An arginine stands beside the exposed edge of a β-sheet, bringing positive charge to a surface rich in isoleucine, leucine and valine. This is the site on our target, a chemotaxis phosphatase CheX-like domain-containing protein from Eubacteriales.

Target: MDKRLEEPYLSSTKNTIKRMVGIDIYECKDEELENGEIISYGVGSIINFTGKIKGRFMIDLEVDLACKIASKMLGRPCFNLKDRAFIAAISELSSIIAGDANTYINDTHSLDLRLATPVAYTGKSIILLTPKVISSSFLCNTASGKIKLNIGFQGGLE

Starting minibinder, 74 residues: KSKVKSVKVIYLGFEDEDDDDPGPHSYLVLVDYIDEDGDEVTQVFLFEGVGMTKKELLKEAKKEVEKWVKKIEQ

Predicted complex (target, then binder):
Amino acid sequence: MDKRLEEPYLSSTKNTIKRMVGIDIYECKDEELENGEIISYGVGSIINFTGKIKGRFMIDLEVDLACKIASKMLGRPCFNLKDRAFIAAISELSSIIAGDANTYINDTHSLDLRLATPVAYTGKSIILLTPKVISSSFLCNTASGKIKLNIGFQGGLE
Amino acid sequence: KSKVKSVKVIYLGFEDEDDDDPGPHSYLVLVDYIDEDGDEVTQVFLFEGVGMTKKELLKEAKKEVEKWVKKIEQ
């Protein structure tokens, strides 16, 4: 596990959610994956990064929380999970979190990380088939819903 | 008995990576289907690979999704 990536991403998630929507994340717990699978709450986004290491960040959210976040980001009610504006807001959330985290990582550890385009999804479950990629999973709690985070990177191959 | 309606495959990497790059690579696969109760559902897969090209990982991902589709449509 590379703590240099985990902590910046956890901090960025907490800070971004607080800054953008006024919601406190009051705990994040390490979570072991059952059968190597992440079970989605129904809304998420994934963004890859590359540089001296390669990896990706995933945020997955309970639907009510995701709707609150999207509505705040858009400045208007947004509750339709199929709406392009909803999908774009959730994609942008992951980009903002990863951008902030990678800026800290680059300044602190000189990894020269760059972001790919985020992809948001709404769905039932996620199956990770990662025989050579190790990831870190966290379950985070807020008063408005739960958040799953997963950070996977090449440096965790052992 | 479930019925698959569509499969969408999205590469999560950078557009200009060499085809021979051994990764890591990632694909997101979204399968829209009608479940046994008649409800519309989306199954999401994330496939990741290191030491394999984009084409190799895509081939493996398609095989796994096809197996899953056959199983749920049984």
């Amino acid at each position: 596990m590379d703590k240099r990536l985990e902590e910046p991403y956890l901090s960025s998630t907490k800070n971004t959610i607080k800054r953008m929507v006024g919601i406190d994340i009051y705990e994040c717990k390490d979570e072991e994956l059952e059968n190597g699978e992440i079970i989605s709450y129904g809304v998420g986004s994934i963004i890859n990064f590359t540089g001296k290491i390669k990896g990706r960040f995933m945020i997955d959210l309970e639907v009510d929380l995701a709707c609150k976040i999207a509505s705040k980001m858009l400045g208007r009610p947004c509750f339709n999970l199929k709406d392009r504006a909803f999908i774009a807001a959730i994609s942008e959330l992951s980009s903002i979190i990863a951008g902030d985290a990678n800026t800290y990582i680059n300044d602190t550890h000189s990894l020269d990380l760059r972001l790919a385009t985020p992809v948001a999804y709404t769905g039932k479950s996620i199956i990770l088939l990662t025989p050579k990629v190790i990831s870190s999973s966290f379950l985070c709690n807020t008063a408005s819903g739960k958040i799953k985070l997963n950070i996977g990177f090449q440096g965790g191959l052992e | 008995k479930s019925k698959v309606k569509s499969v969408k495959v999205i590469y999560l990497g950078f557009e200009d990576e060499d085809d021979d790059d051994p990764g890591p690579h990632s694909y997101l696969v979204l399968v829209d289907y009608i479940d046994e109760d008649g409800d519309e559902v989306t199954q999401v897969f994330l496939f990741e690979g290191v030491g394999m090209t984009k084409k190799e990982l895509l081939k493996e991902a398609k095989k796994e999704v096809e197996k899953w589709v056959k199983k749920i449509e049984q």

Every structure and outcome here is computed from modelled interfaces, not measured.

The binder's third strand initially pairs with target residues Lys124 to Leu129, and its Glu48 forms a salt bridge with that arginine, Arg56. Nearby, binder Leu12 and Phe14 reach from a loop onto the target. Substitutions are always in the binder, and each mutant is compared with the parent sequence, the best design so far.

Problem: What do P24L and T42S, in the second and third strands, do?

Solution: Predicted binding is essentially unchanged, so the parent sequence stays. Leu24 keeps proline's contacts with target Lys54 and Gln154 and adds a backbone hydrogen bond to the latter. Ser42 loses its packing against target Gly123 but still pairs with Lys124.

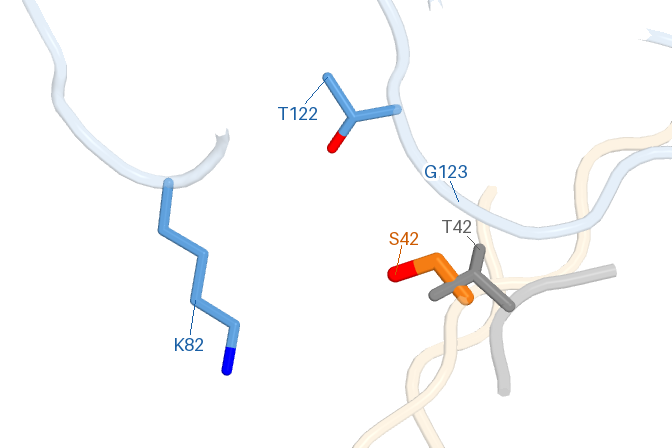
T42S near target Lys82, Thr122 and Gly123, with the old side chain gray, the new one orange and target residues blue. In every panel, a dashed line is a polar contact in that particular model; the text goes by what most predictions agree on, which may be fewer bonds.

Problem: How does a mutant with L12I, P24L and L46D fare?

Solution: It underperforms in silico. Ile12 keeps its loop contacts, and Leu24 trades target Gln154 for Gly55. Asp46 gains a salt bridge to target Arg56 but loses leucine's packing on Leu128 and backbone bonds to Ile127 and Leu129. A charge in this hydrophobic spot probably disrupts the strand pairing.

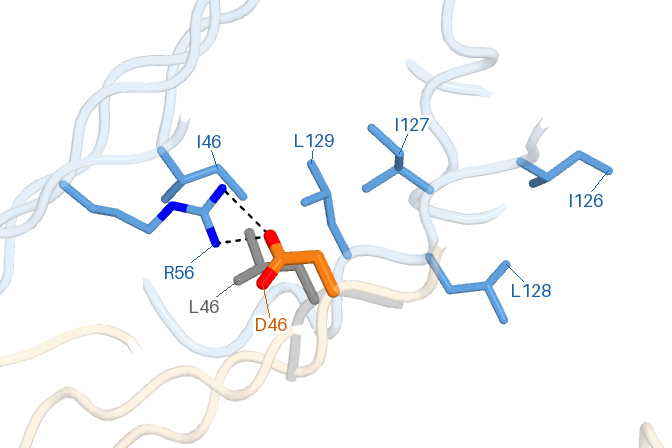
L46D with target Ile46, Arg56 and Ile126 to Leu129.

Problem: What follows from V41A and E48R, both in the third strand?

Solution: The mutant is predicted to bind far more weakly, and no reliable complex emerges. Val41 had rested on target Lys124, while Glu48 had paired with Arg56. Repulsion between two arginines is a plausible cause, though neither substitution is tested alone.

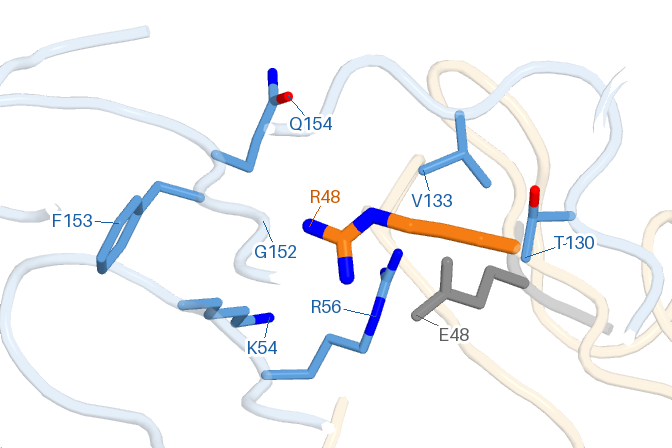
E48R near target Lys54, Arg56, Thr130 and Val133.

Problem: What about Q43H with E48D, which keeps the negative charge?

Solution: Predicted binding is weaker. Asp48 retains the salt bridge to target Arg56 but loses the backbone bond to Leu129, bonding to Thr130 instead. His43 gives up a hydrogen bond to target Ser125, and other pairing along the strand disappears. Charge alone seems insufficient.

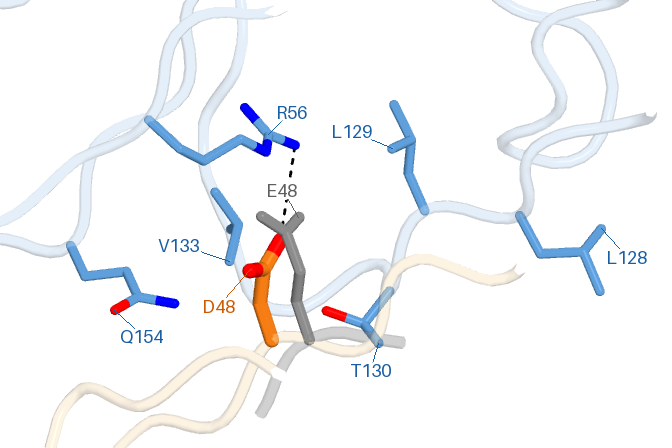
E48D with target Arg56, Leu129, Thr130 and Val133.

Problem: Does combining P24F with F45I help or hurt?

Solution: This mutant outperforms in silico and becomes the parent sequence. Phe24 adds target Gly55 and Val133 to proline's contacts. Ile45 only grazes target Ile126 and Leu128, where phenylalanine had packed on Ile127, and several hydrogen bonds along the strand vanish. The ring's broader coverage at 24 may outweigh those losses.

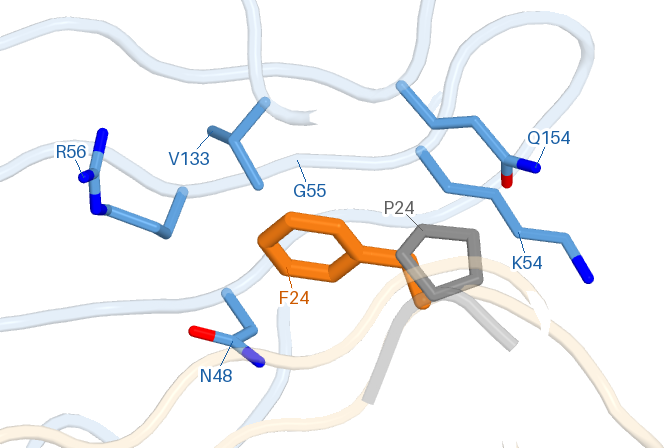
P24F with target Lys54, Gly55, Val133 and Gln154.

Problem: What happens with I45L and E48N?

Solution: The pair is predicted to bind more weakly. Leu45 reaches target Ile127, and Asn48 makes a backbone bond to Leu129, but the salt bridge to Arg56 becomes a hydrogen bond. A neutral amide is probably a poorer partner for arginine.

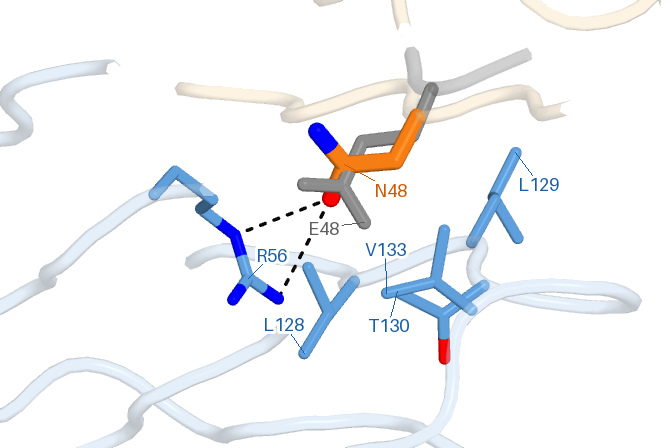
E48N with target Arg56, Leu129 and Thr130.

Problem: How do F14Y in the loop and L30V in the second strand fare?

Solution: Together they underperform in silico. Tyr14 keeps target Leu115 and Ala116 but loses Phe49, Thr50 and Arg114, and the salt bridge from binder Asp16 to Arg114 goes too. The hydroxyl may not fit this pocket. Val30 loses only a faint contact with target Tyr121.

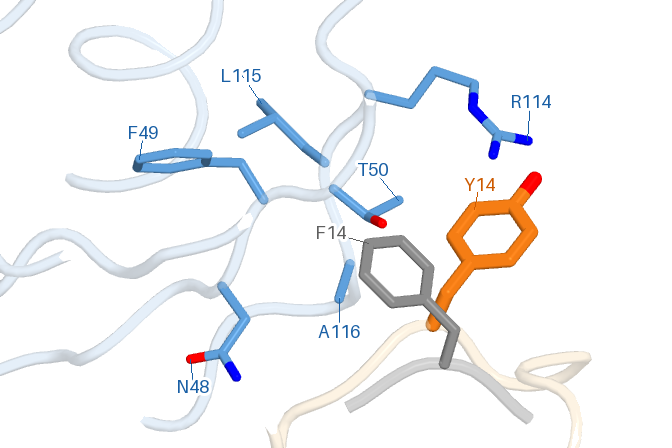
F14Y with target Phe49, Thr50, Arg114, Leu115 and Ala116.

Problem: What comes of two charge reversals, E40R and E48K?

Solution: The mutant underperforms badly in silico, with no dependable placement on the target. Glu40 had formed a salt bridge with target Lys82, and Glu48 with Arg56. Both pairings would now set like charges together, which probably explains the loss.

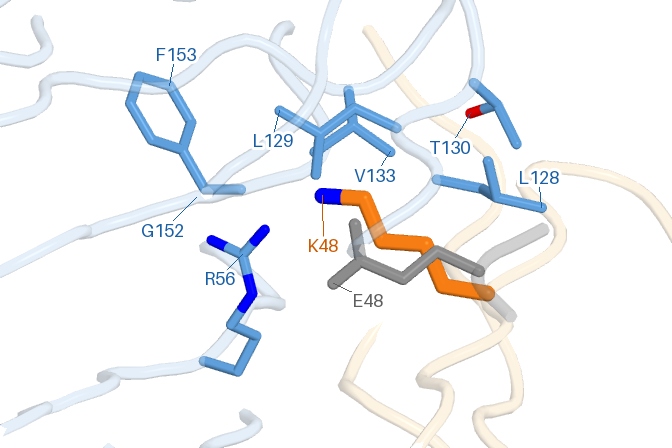
E48K laid onto the earlier design's pose, near target Arg56, Thr130 and Val133.

Problem: What is the effect of D16N, L28I and V44M?

Solution: The prediction is for weaker binding. Neutral Asn16 loses the salt bridge to target Arg114, and Ile28 settles on Val119. Met44 reaches target Ile46 but drops valine's backbone bond to Ile126. A new salt bridge from binder Asp35 to target Lys124 apparently fails to compensate.

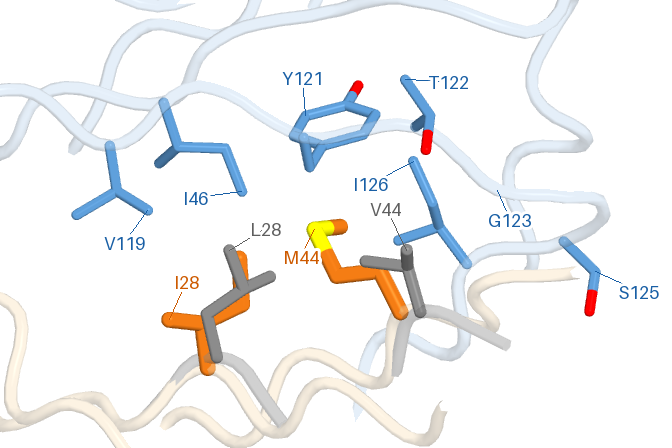
V44M and L28I with target Ile46, Val119, Tyr121 and Ile126.

Problem: What do E17I and V41E do at two positions currently without steady target contacts?

Solution: The mutant is predicted to bind more tightly, and both substitutions carry forward. Ile17 brushes target Arg114, while Glu41 lies against Lys124, perhaps helped by their opposite charges. Elsewhere, binder Leu28, Gln43 and Ile45 gain contacts with target Ile46, Ser125 and Ile127, respectively.

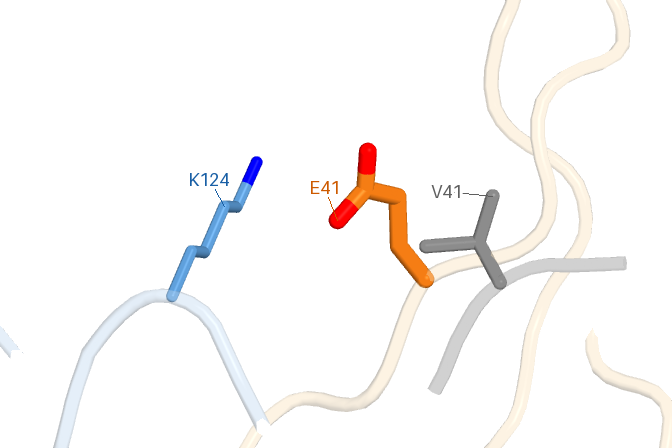
V41E beside target Lys124.

Problem: How does F14L fare alongside T42S?

Solution: It underperforms in silico. Leu14 keeps most of the pocket contacts but no longer reaches target Phe49. Ser42, like threonine, only skims target Thr122 to Lys124, and binder Ile45 slips off Ile127.

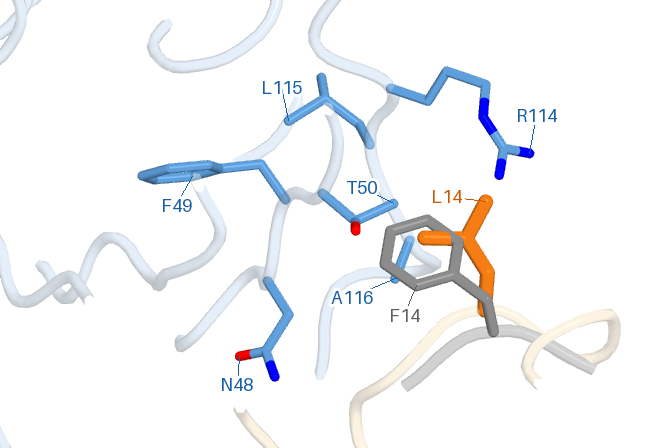
F14L with target Phe49, Thr50, Arg114, Leu115 and Ala116.

Problem: And if F14L comes with V69I, in the helix?

Solution: Binding is again predicted to be weaker. Neither residue at 69 steadily touches the target, while Leu14 once more misses target Phe49. The shared loss suggests that this pocket favors phenylalanine's size and flat shape.

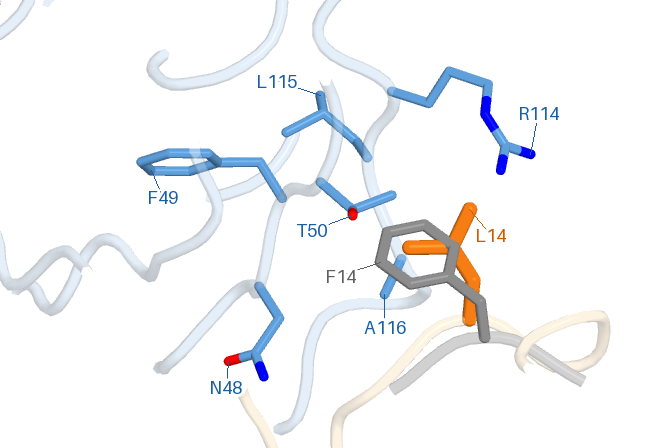
F14L in the pocket of target Asn48, Phe49, Thr50 and Arg114 to Ala116.

Problem: What results from G23D, T42S and W68F?

Solution: The mutant outperforms in silico and takes over as the parent sequence. Where glycine made no steady contact, Asp23 forms a salt bridge with target Lys54. Ser42 pairs with the backbone of target Lys124, and Phe68 packs from the helix onto Ile127, which tryptophan only grazed. T42S has accompanied neutral and unfavorable outcomes too, so the other substitutions are likelier contributors.

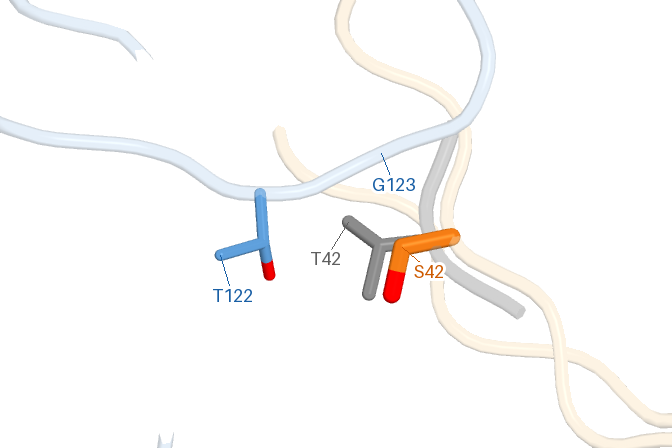
T42S beside target Thr122 and Gly123.

Problem: What do the conservative substitutions E41D and L46I do?

Solution: They weaken predicted binding. Position 41 stays in faint contact with target Lys124. Ile46 of the binder touches the target's Ile46 but loses leucine's backbone bonds to Ile127 and Leu129 and its packing on Leu128 and Thr130. Its neighbors also lose target Ile127. With aspartate likewise breaking the pairing, leucine's shape seems to matter as well as its hydrophobicity.

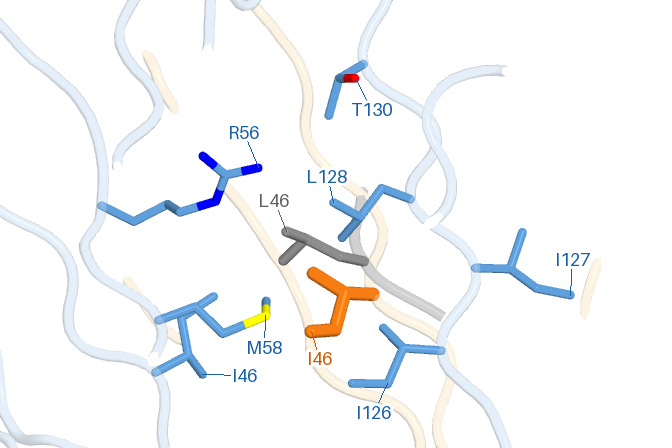
L46I with target Ile46, Ile127, Leu128 and Thr130.

Problem: What if F24P and I45F restore two starting residues, together with E41Q?

Solution: This combination underperforms in silico. Pro24 keeps target Lys54 but loses Gly55 and Val133, and Phe45 keeps Ile127 but loses Leu129. Gln41 still only brushes target Lys124. The reduced packing fits the earlier gain from the opposite pair, without separating its members.

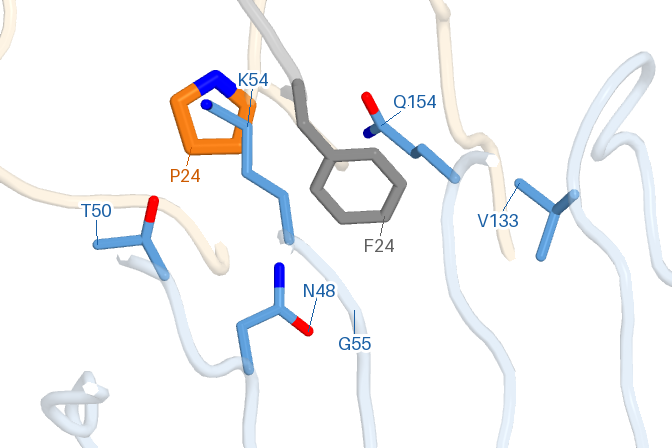
F24P with target Lys54, Gly55 and Val133.

Problem: How does the interface respond to S26N and E48V?

Solution: The mutant is predicted to bind more weakly, and it shifts on the target. Asn26 loses serine's hydrogen bond to target Asn48. Val48 keeps the backbone bond to target Leu129 and packs against Arg56 but cannot form a salt bridge. Some contacts appear elsewhere, while binder Ile10 and Leu12 leave target Val119.

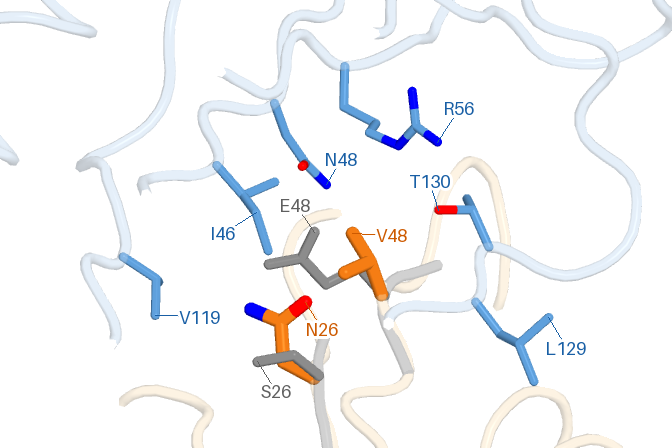
E48V and S26N near target Asn48, Arg56, Val119 and Leu129, with the old binder laid onto the new pose.

Problem: What do F24V and S26D do to the second strand's contacts?

Solution: Predicted binding is far weaker. Val24 only grazes target Lys54 and loses Gly55 and Val133, while binder Asp23 loses its salt bridge to Lys54. Asp26 preserves the hydrogen bond to target Asn48. Lost packing may contribute, as may the added charge, but the contacts do not fully explain so large a drop.

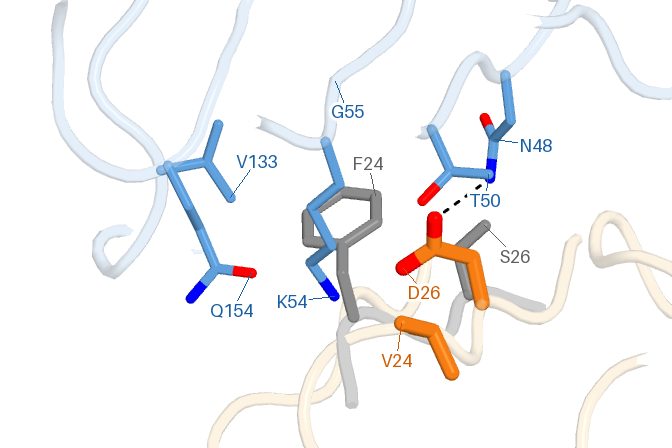
F24V and S26D with target Asn48, Lys54, Gly55 and Val133.

The best design carries E17I, G23D, P24F, V41E, T42S, F45I and W68F. It far outperforms the start in silico, and its interface is modelled with confidence.

Final sequence: KSKVKSVKVIYLGFEDIDDDDPDFHSYLVLVDYIDEDGDEESQVILFEGVGMTKKELLKEAKKEVEKFVKKIEQ

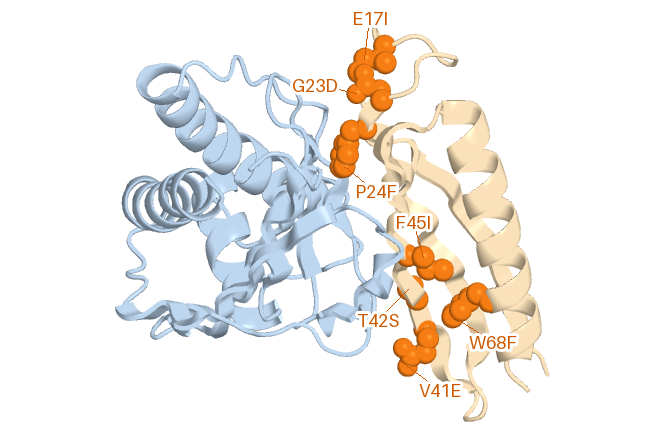
The whole final complex, target pale blue and binder pale orange, with side chains that differ from the start as orange spheres.

What does this target want? The predictions favor a binder strand, positions 42 to 48, paired with target Lys124 to Leu129. Binder Val44, Ile45, Leu46 and Phe47 supply its hydrophobic packing, with leucine preferred at 46 and Phe68 helping to cover target Ile127. Glutamate at 48 has the charge and length to reach target Arg56 while the backbone stays paired.

Beside that strand, the predictions favor phenylalanine at binder 14, against target Phe49 and Ala116, and at 24, over Lys54, Gly55 and Val133. Binder Ser26 hydrogen-bonds to target Asn48, and aspartates at 16 and 23 complement target Arg114 and Lys54.

Since substitutions came in groups, these preferences are inferences. The predictions argue most strongly against positive charge at 48, and also against shorter or neutral residues there, aspartate or isoleucine at 46, tyrosine or leucine at 14, and small side chains at 24.